User: What surface does this 72-residue minibinder cover on its target, a tautomerase cis-CaaD-like domain-containing protein from Agaricomycetes incertae sedis?

Target: MPFYQVFYPASSLSSDTKAKLAEGITQAHSSIAGAPPDAVKVAFVSVAADDLYSSGKPEQAVIRVVGLIKGGRDANTRARLLAGLHAVFEQSAPSTVAAEISLIENRVEDTVRYAGAETQGKVKEWAAVAPPKRDL

Starting binder: SVDIDGNDVSLDFETFDGEERYATAEEITEYDENYLAAIVLLDNGDLAWVEYIKSSDTAYVYDEDKKEIAEQ

The two are predicted to dock like this:
């Protein structure tokens, strides 16, 4: 479930920097919040120079990170995760940008997955047959 | 390891052939106090069956042909 959206000023991040940030975010979340690394998704969203504003003026030097995470973690865990994410940007972000990092909790019952029509059709076919069972 | 949070079931495992996989539930087919069965989607796009016995914290994974491919 964990999904990090990284909104960055156009041209402010190289592909190498994005890879380092994505790896760092994945490792920080996995080690602190306990999700497997493969569960962590990171998306980079480029924002054009006149599409992000601060104080009514175009902003060019601030990255906005929104982390959608599973609910039910205590305040200590969320604080440690924010500190870990901050350290990732200290280690891997360009010196020319700042970042603001926020967490949004989501309940699992408020999330649904669409696997695609072919996959969901196969799932229905599998669900209609007897599953394997251990013969003890 | 198996992570269960309501209907949000995921696991990572190594197949008997040594392949590392991550899987998420697409359909929970049985759910009892000590037993869960699900159809899962693997990270390579394949489907599998999973049986999970809570008391022993043991998962069994089966391929499309119902052959056991992992246990942990």
């Amino acid at each position: 479930m964990p999904f990090y959206q990284v909104f960055y000023p156009a041209s402010s991040l190289s592909s190498d920097t994005k890879a380092k940030l994505a790896e760092g975010i994945t490792q920080a979340h996995s080690s602190i919040a306990g999700a497997p690394p493969d569960a962590v998704k990171v998306a980079f969203v480029s924002v054009a120079a006149d599409d992000l504003y601060s104080s009514g003026k175009p902003e060019q030097a601030v990255i906005r990170v929104v982390g959608l995470i599973k609910g039910g973690r205590d305040a200590n865990t969320r604080a440690r995760l924010l500190a870990g994410l901050h350290a990732v940007f200290e280690q891997s972000a360009p010196s020319t940008v700042a970042a603001e990092i926020s967490l949004i909790e989501n309940r699992v019952e408020d999330t649904v997955r669409y696997a695609g029509a072919e996959t969901q059709g196969k799932v229905k076919e599998w669900a209609a047959v007897a599953p394997p069972k251990r013969d003890l | 390891s198996v992570d269960i949070d309501g209907n949000d079931v995921s696991l990572d495992f190594e197949t008997f052939d040594g392949e590392e996989r991550y899987a998420t539930a697409e359909e929970i087919t049985e759910y009892d106090e000590n037993y869960l069965a699900a159809i899962v989607l693997l990270d390579n796009g394949d489907l599998a069956w999973v049986e999970y016995i809570k008391s022993s914290d043991t998962a069994y994974v089966y391929d499309e042909d119902k052959k056991e491919i992992a246990e942990q």

Reply: The site of interest runs from the target's N-terminus and neighbouring loops across a late helix to its proline-rich tail, though the starting binder has no reliable placement there. All structures and binding outcomes here are computed predictions, with nothing measured.

User: I'm tempted to skip the binder mutation T24->D. Would I miss a better binder?

Reply: No, predicted binding is about the same. Neither version docks convincingly, so no contact tells us what this third-strand position prefers. The starting design stays.

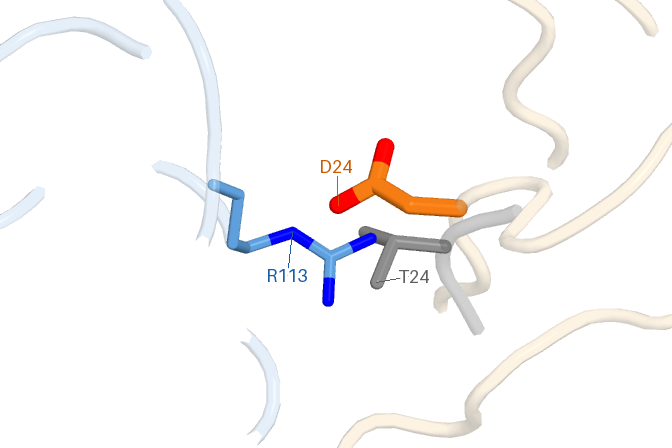
T24->D near target R113, with the old side chain gray, the new one orange and target residues blue. Here and below, any dashes link polar atoms that lie close in one sampled model; some don't hold up in repeat predictions, and the text doesn't count them.

User: After Y22->W, T24->Q, A25->W and L41->K, how does binding compare?

Reply: It is predicted to be worse. These mutations enlarge third-strand side chains and add charge to the fourth strand, but without a trustworthy complex the cause is unclear.

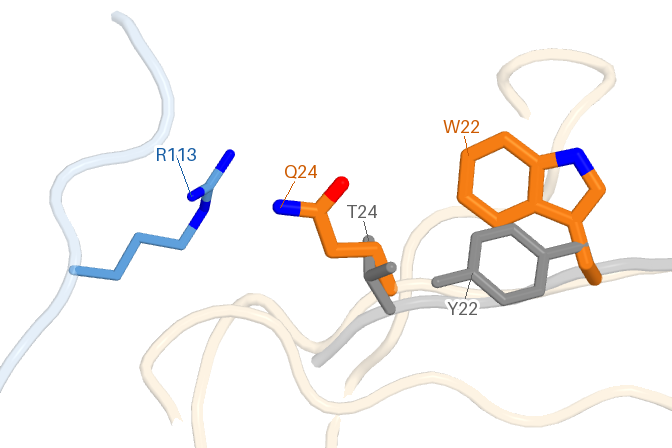
Y22->W and T24->Q near target R113.

User: Does L47->P hurt binding?

Reply: Yes, in the prediction. Docking remains uncertain, but proline lacks a backbone NH and may disturb the binder's fifth strand.

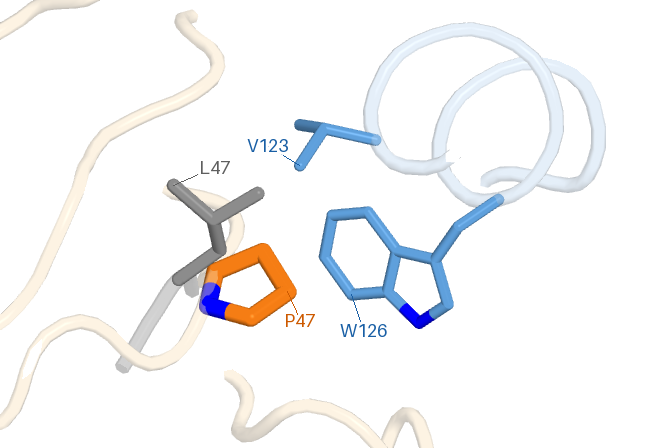
L47->P near target V123 and W126.

User: Is a variant with Y35->F, W49->L, E64->Q and E68->K likely to gain or lose affinity?

Reply: Likely neither; predicted affinity holds. Trimming strand aromatics and removing loop acids leaves the binder without a settled position, so the starting design remains the reference.

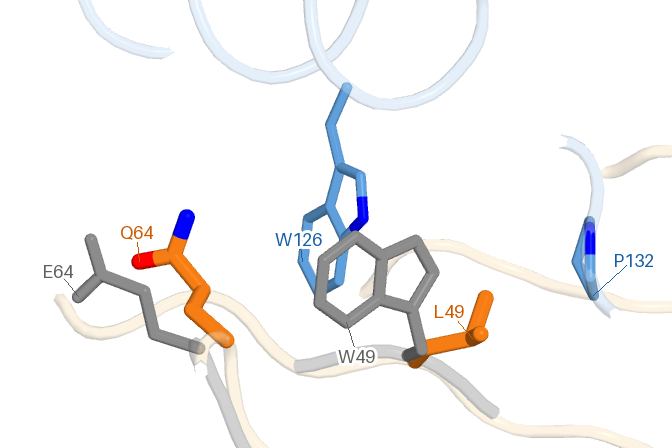
W49->L and E64->Q near target W126 and P132.

User: Would passing over I39->V with G45->R cost me a better binder?

Reply: Yes, predicted binding improves, making this the best design so far. A defined complex appears, with the binder's fourth-strand V39 against target V123, W126 and A127, while its fifth-strand R45 finds no lasting partner. The smaller valine may fit that hydrophobic helix face better, but this round cannot separate the mutations.

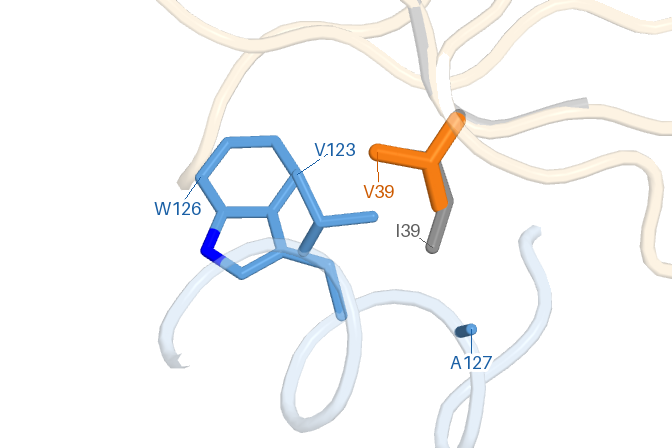
I39->V beside target V123, W126 and A127.

User: How do D12->E, R21->K, Y22->E and V39->G together compare with that design?

Reply: Predicted binding is far worse, and the docking becomes unreliable. Binder D12 and R21 had formed salt bridges with target K70 and D38, respectively. Binder Y22 had rested on target M1, V108, T111 and R113, and V39 on the helix. Altered reach of the charges and lost hydrophobic surface could both contribute.

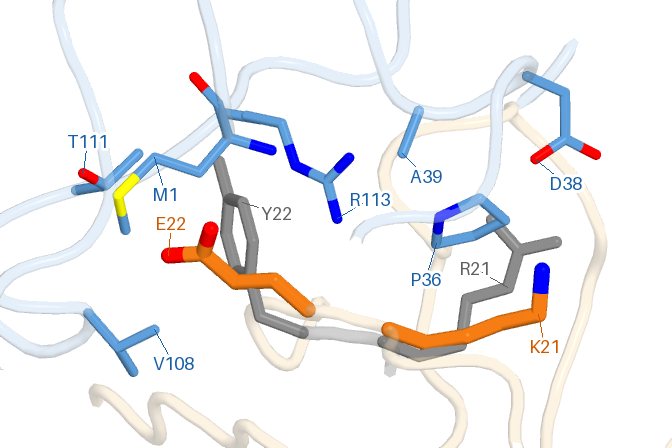
Y22->E and R21->K near target M1, P36, D38, V108 and R113.

User: Does Y22->E hurt on its own?

Reply: Yes, predicted binding falls sharply, again without a dependable placement. This design seems to rely on the ring's broad contact around target M1 and V108, which glutamate cannot fully supply. Y22 stays.

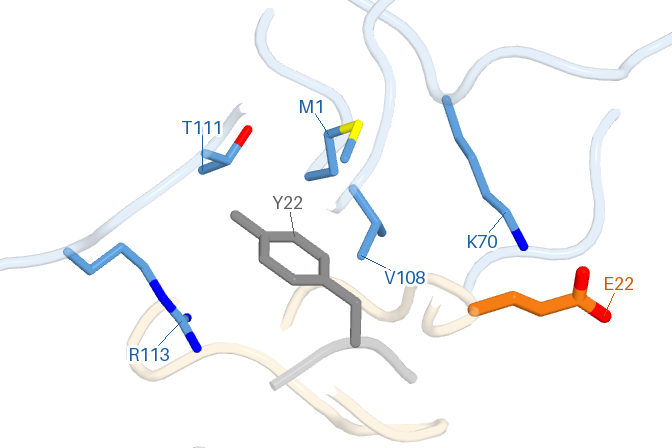
Y22->E near target M1, K70, V108, T111 and R113.

User: Should S10->T with E51->Q raise or lower affinity?

Reply: Lower it, by prediction. The binder's second-strand S10 grazed target V108 and E109, whereas T10 makes no consistent contact. In the fifth strand, E51 lay against target P131 and K133, and Q51 hydrogen-bonds to the backbone of P131, P132 and R134. However, the binder shifts, and its D3 replaces D12 as the partner of target K70. Neither mutation can be blamed alone.

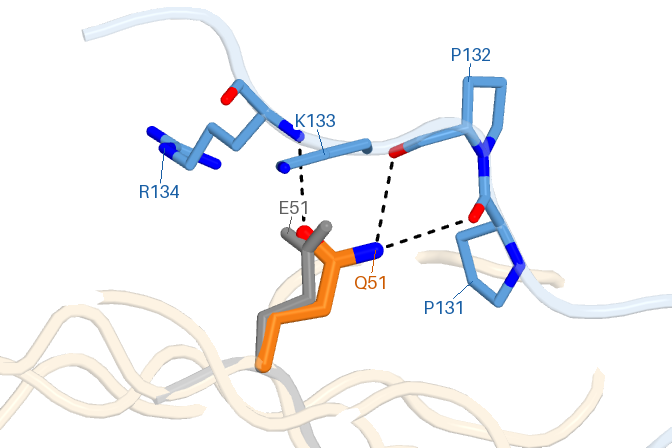
E51->Q beside target P131, P132, K133 and R134.

User: Would I miss an improvement by leaving out T29->L with I53->Y?

Reply: No, predicted binding declines. Binder L29 keeps threonine's contact with target A127 and adds P131. Binder Y53 trades isoleucine's contact with target L136 for a backbone hydrogen bond to D135. The binder also shifts, separating its D12 from target K70 and its E19 from P36, which may outweigh the local gains.

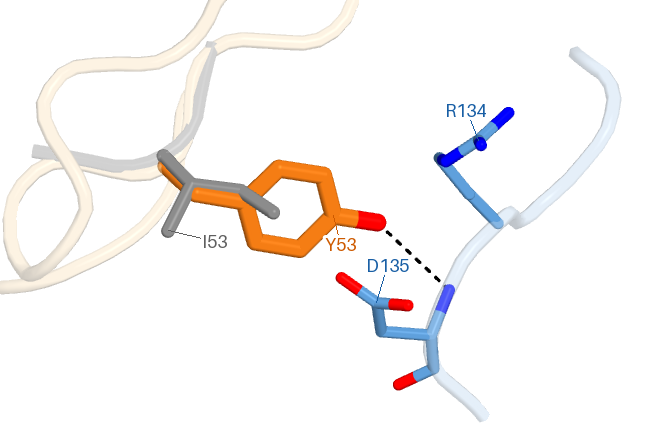
I53->Y beside target R134 and D135.

User: How does the combination V2->I, E19->Y, T29->L and I53->Y compare?

Reply: It is predicted to bind better and becomes the best design so far. Binder E19 touched target P36, while Y19 spreads across A35, P36 and P37, a nonpolar stretch suited to a ring. Binder L29 again reaches target P131, Y53 bonds to the backbone of R134, and E20 gains a backbone bond with G34.

Since the last two mutations did poorly as a pair, the difference lies with the first two. Y19 is the likelier cause, as position 2 stays off the interface.

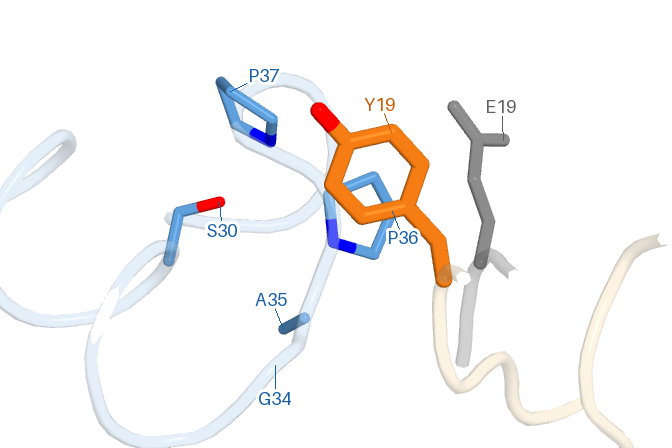
E19->Y beside target S30, G34, A35, P36 and P37.

User: Does Y22->E hurt in this design?

Reply: No, predicted binding is essentially unchanged. Glutamate keeps the contacts with target M1 and V108 and adds a salt bridge to R113, although binder L41 and L42 lose their backbone bonds to that arginine. Perhaps Y19 now steadies the third strand enough to make the ring at 22 dispensable. With no gain, Y22 stays.

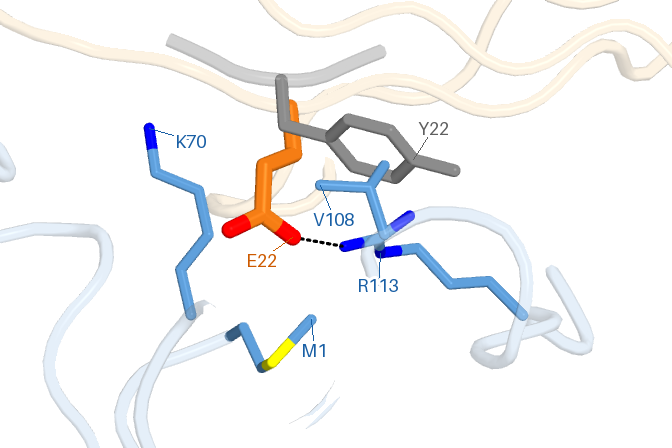
Y22->E beside target M1, K70, V108 and R113.

User: Are Y35->L, A37->G, L42->F and L47->F likely to add or cost affinity?

Reply: The prediction is a large loss, with no credible docking. Binder Y35 and A37 had only brushed the target's tail, but L42 bonded through its backbone to target R113, and L47 nestled against K122, V123 and W126. The phenylalanines may crowd the interface, or glycine may loosen the fourth strand.

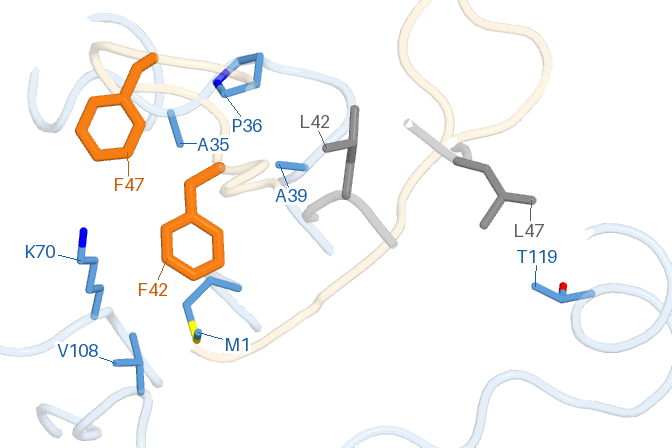
L47->F and L42->F near target M1, P36, A39, K70, V108 and T119.

User: I'm inclined to skip E26->D. Would I miss a better binder?

Reply: No, predicted binding is far worse, and the complex loses definition. Binder E26 leaned on target V123. Aspartate keeps the charge but is a methylene shorter and less suited to strands, so reach or strand stability may matter. That small contact hardly explains such a large drop.

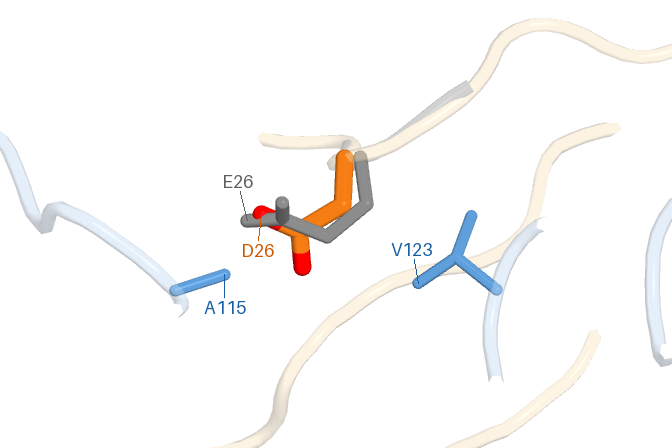
E26->D near target A115 and V123.

User: Where do Y22->E, A23->G, E51->Q and E64->K leave binding relative to the best design so far?

Reply: Far weaker, in the prediction. Binder E22 pairs with target R113, and Q51 bonds to the tail's backbone. Binder positions 23 and 64 keep their respective contacts with target R113 and W126. But binder R21 loses its salt bridge to target D38, and T24 and L41 lose their bonds to R113. A flexible glycine in the third strand could be responsible, though nothing isolates it.

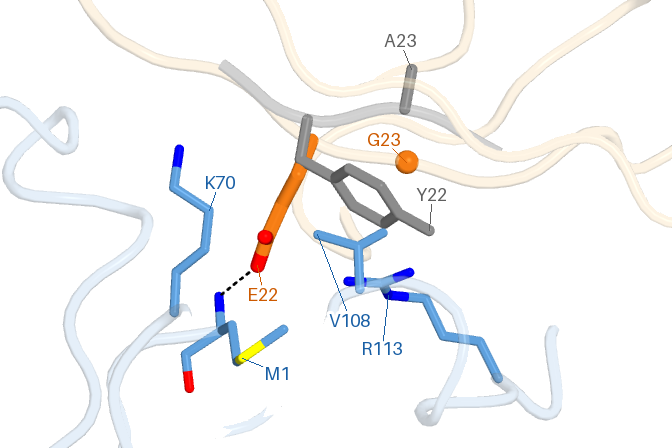
Y22->E and A23->G near target M1, K70, V108 and R113.

User: Do A48->H, E51->K, Y60->F and E71->D harm binding?

Reply: Yes, severely by prediction, leaving the placement uncertain. Binder A48 had skimmed target W126, E51 touched P131 and Y60 lay against R134, while E71 had no stable partner. Lysine near the target's positive K133 and R134 may be repelled, but the other mutations could also matter.

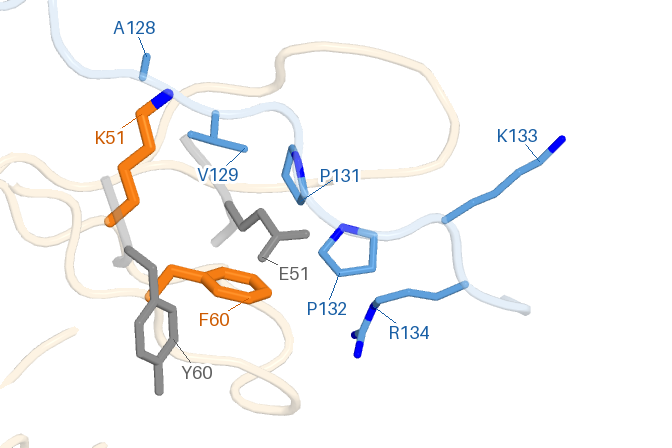
Y60->F and E51->K near target P131, P132, K133 and R134.

User: Is E51->Q alone likely to gain or lose affinity?

Reply: A large gain is predicted, making this the best design so far. Binder E51 simply touched target P131, whereas Q51 hydrogen-bonds to the backbone of P131 and P132. Prolines offer backbone carbonyls, and glutamine's amide can donate to them where a charged glutamate cannot. Binder Y53 also gains contact with target K133, and K66 bonds to the backbone of V129. In earlier rounds, accompanying mutations or a different background probably masked the benefit.

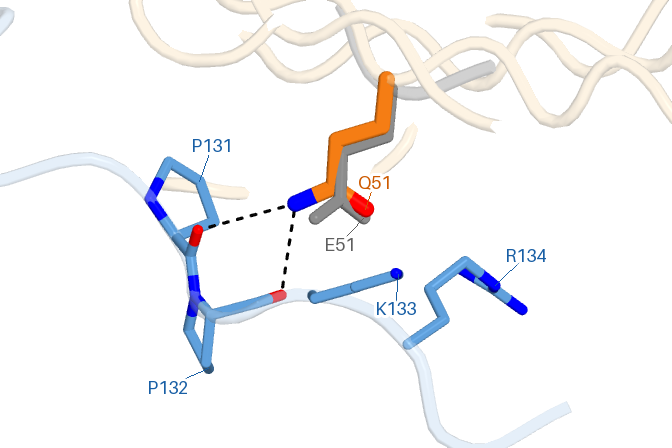
E51->Q beside target P131, P132, K133 and R134.

User: Would dropping R21->Y from consideration lose a better binder?

Reply: No, predicted binding weakens. Tyrosine preserves the contact with target P36 but gives up the salt bridge to D38. Binder D43 gains a bridge to target R113, apparently without making up the loss, so R21 stays.

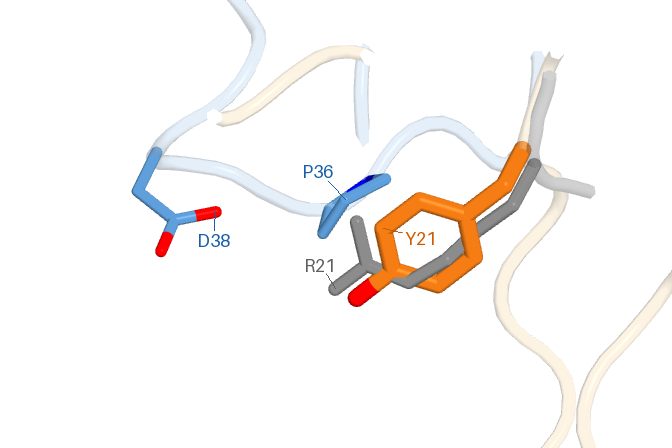
R21->Y beside target P36 and D38.

User: With L11->V, how does the binder compare?

Reply: Predicted binding is comparable. Neither side chain at this second-strand position holds a contact with the target, which probably explains the indifference. L11 stays.

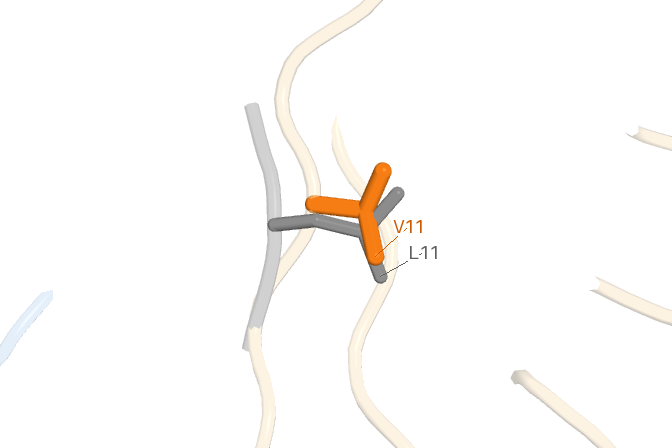
L11->V, with no target residue close enough to be drawn.

User: Which design is best overall, and what does this target want?

Reply: The best carries V2->I, E19->Y, T29->L, I39->V, G45->R, E51->Q and I53->Y. It has a confidently modelled interface and is predicted to bind far better than the start.

Final binder: SIDIDGNDVSLDFETFDGYERYATAEEILEYDENYLAAVVLLDNRDLAWVQYYKSSDTAYVYDEDKKEIAEQ

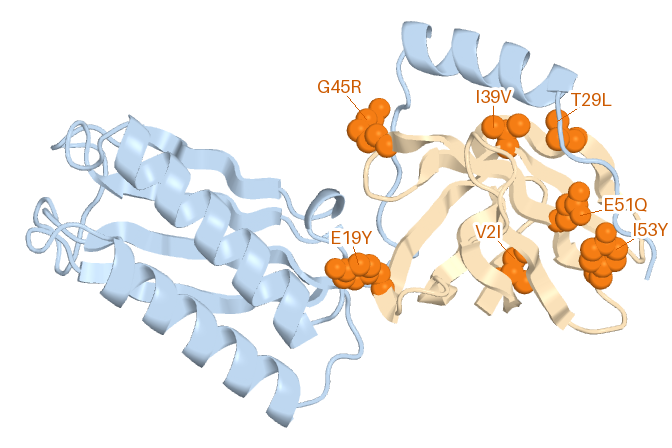
The whole final complex, with the target pale blue, the binder pale orange and side chains that differ from the start as orange spheres.

The predictions favor compact hydrophobic residues, binder V39 and L47, against the target helix around V123 and W126, with W49 alongside. They favor a ring at binder 19 over target A35 to P37, and a positive residue at 21 opposite D38. Binder D12 and E20 supply negative charge to target K70, while T24 and the backbone of L41 and L42 hold R113. Along the target's tail, the clearest preference is a neutral hydrogen-bond donor, glutamine, at binder 51, with tyrosines nearby covering P131 to R134.

The predictions argue against shortening binder E26, replacing R21 with a ring, or removing Y22 before the rest of the interface is secure. Glycine or proline in the strands, extra bulk at 42 and 47, and lysine at 51 also look risky, though that evidence comes from combined mutations or uncertain docking.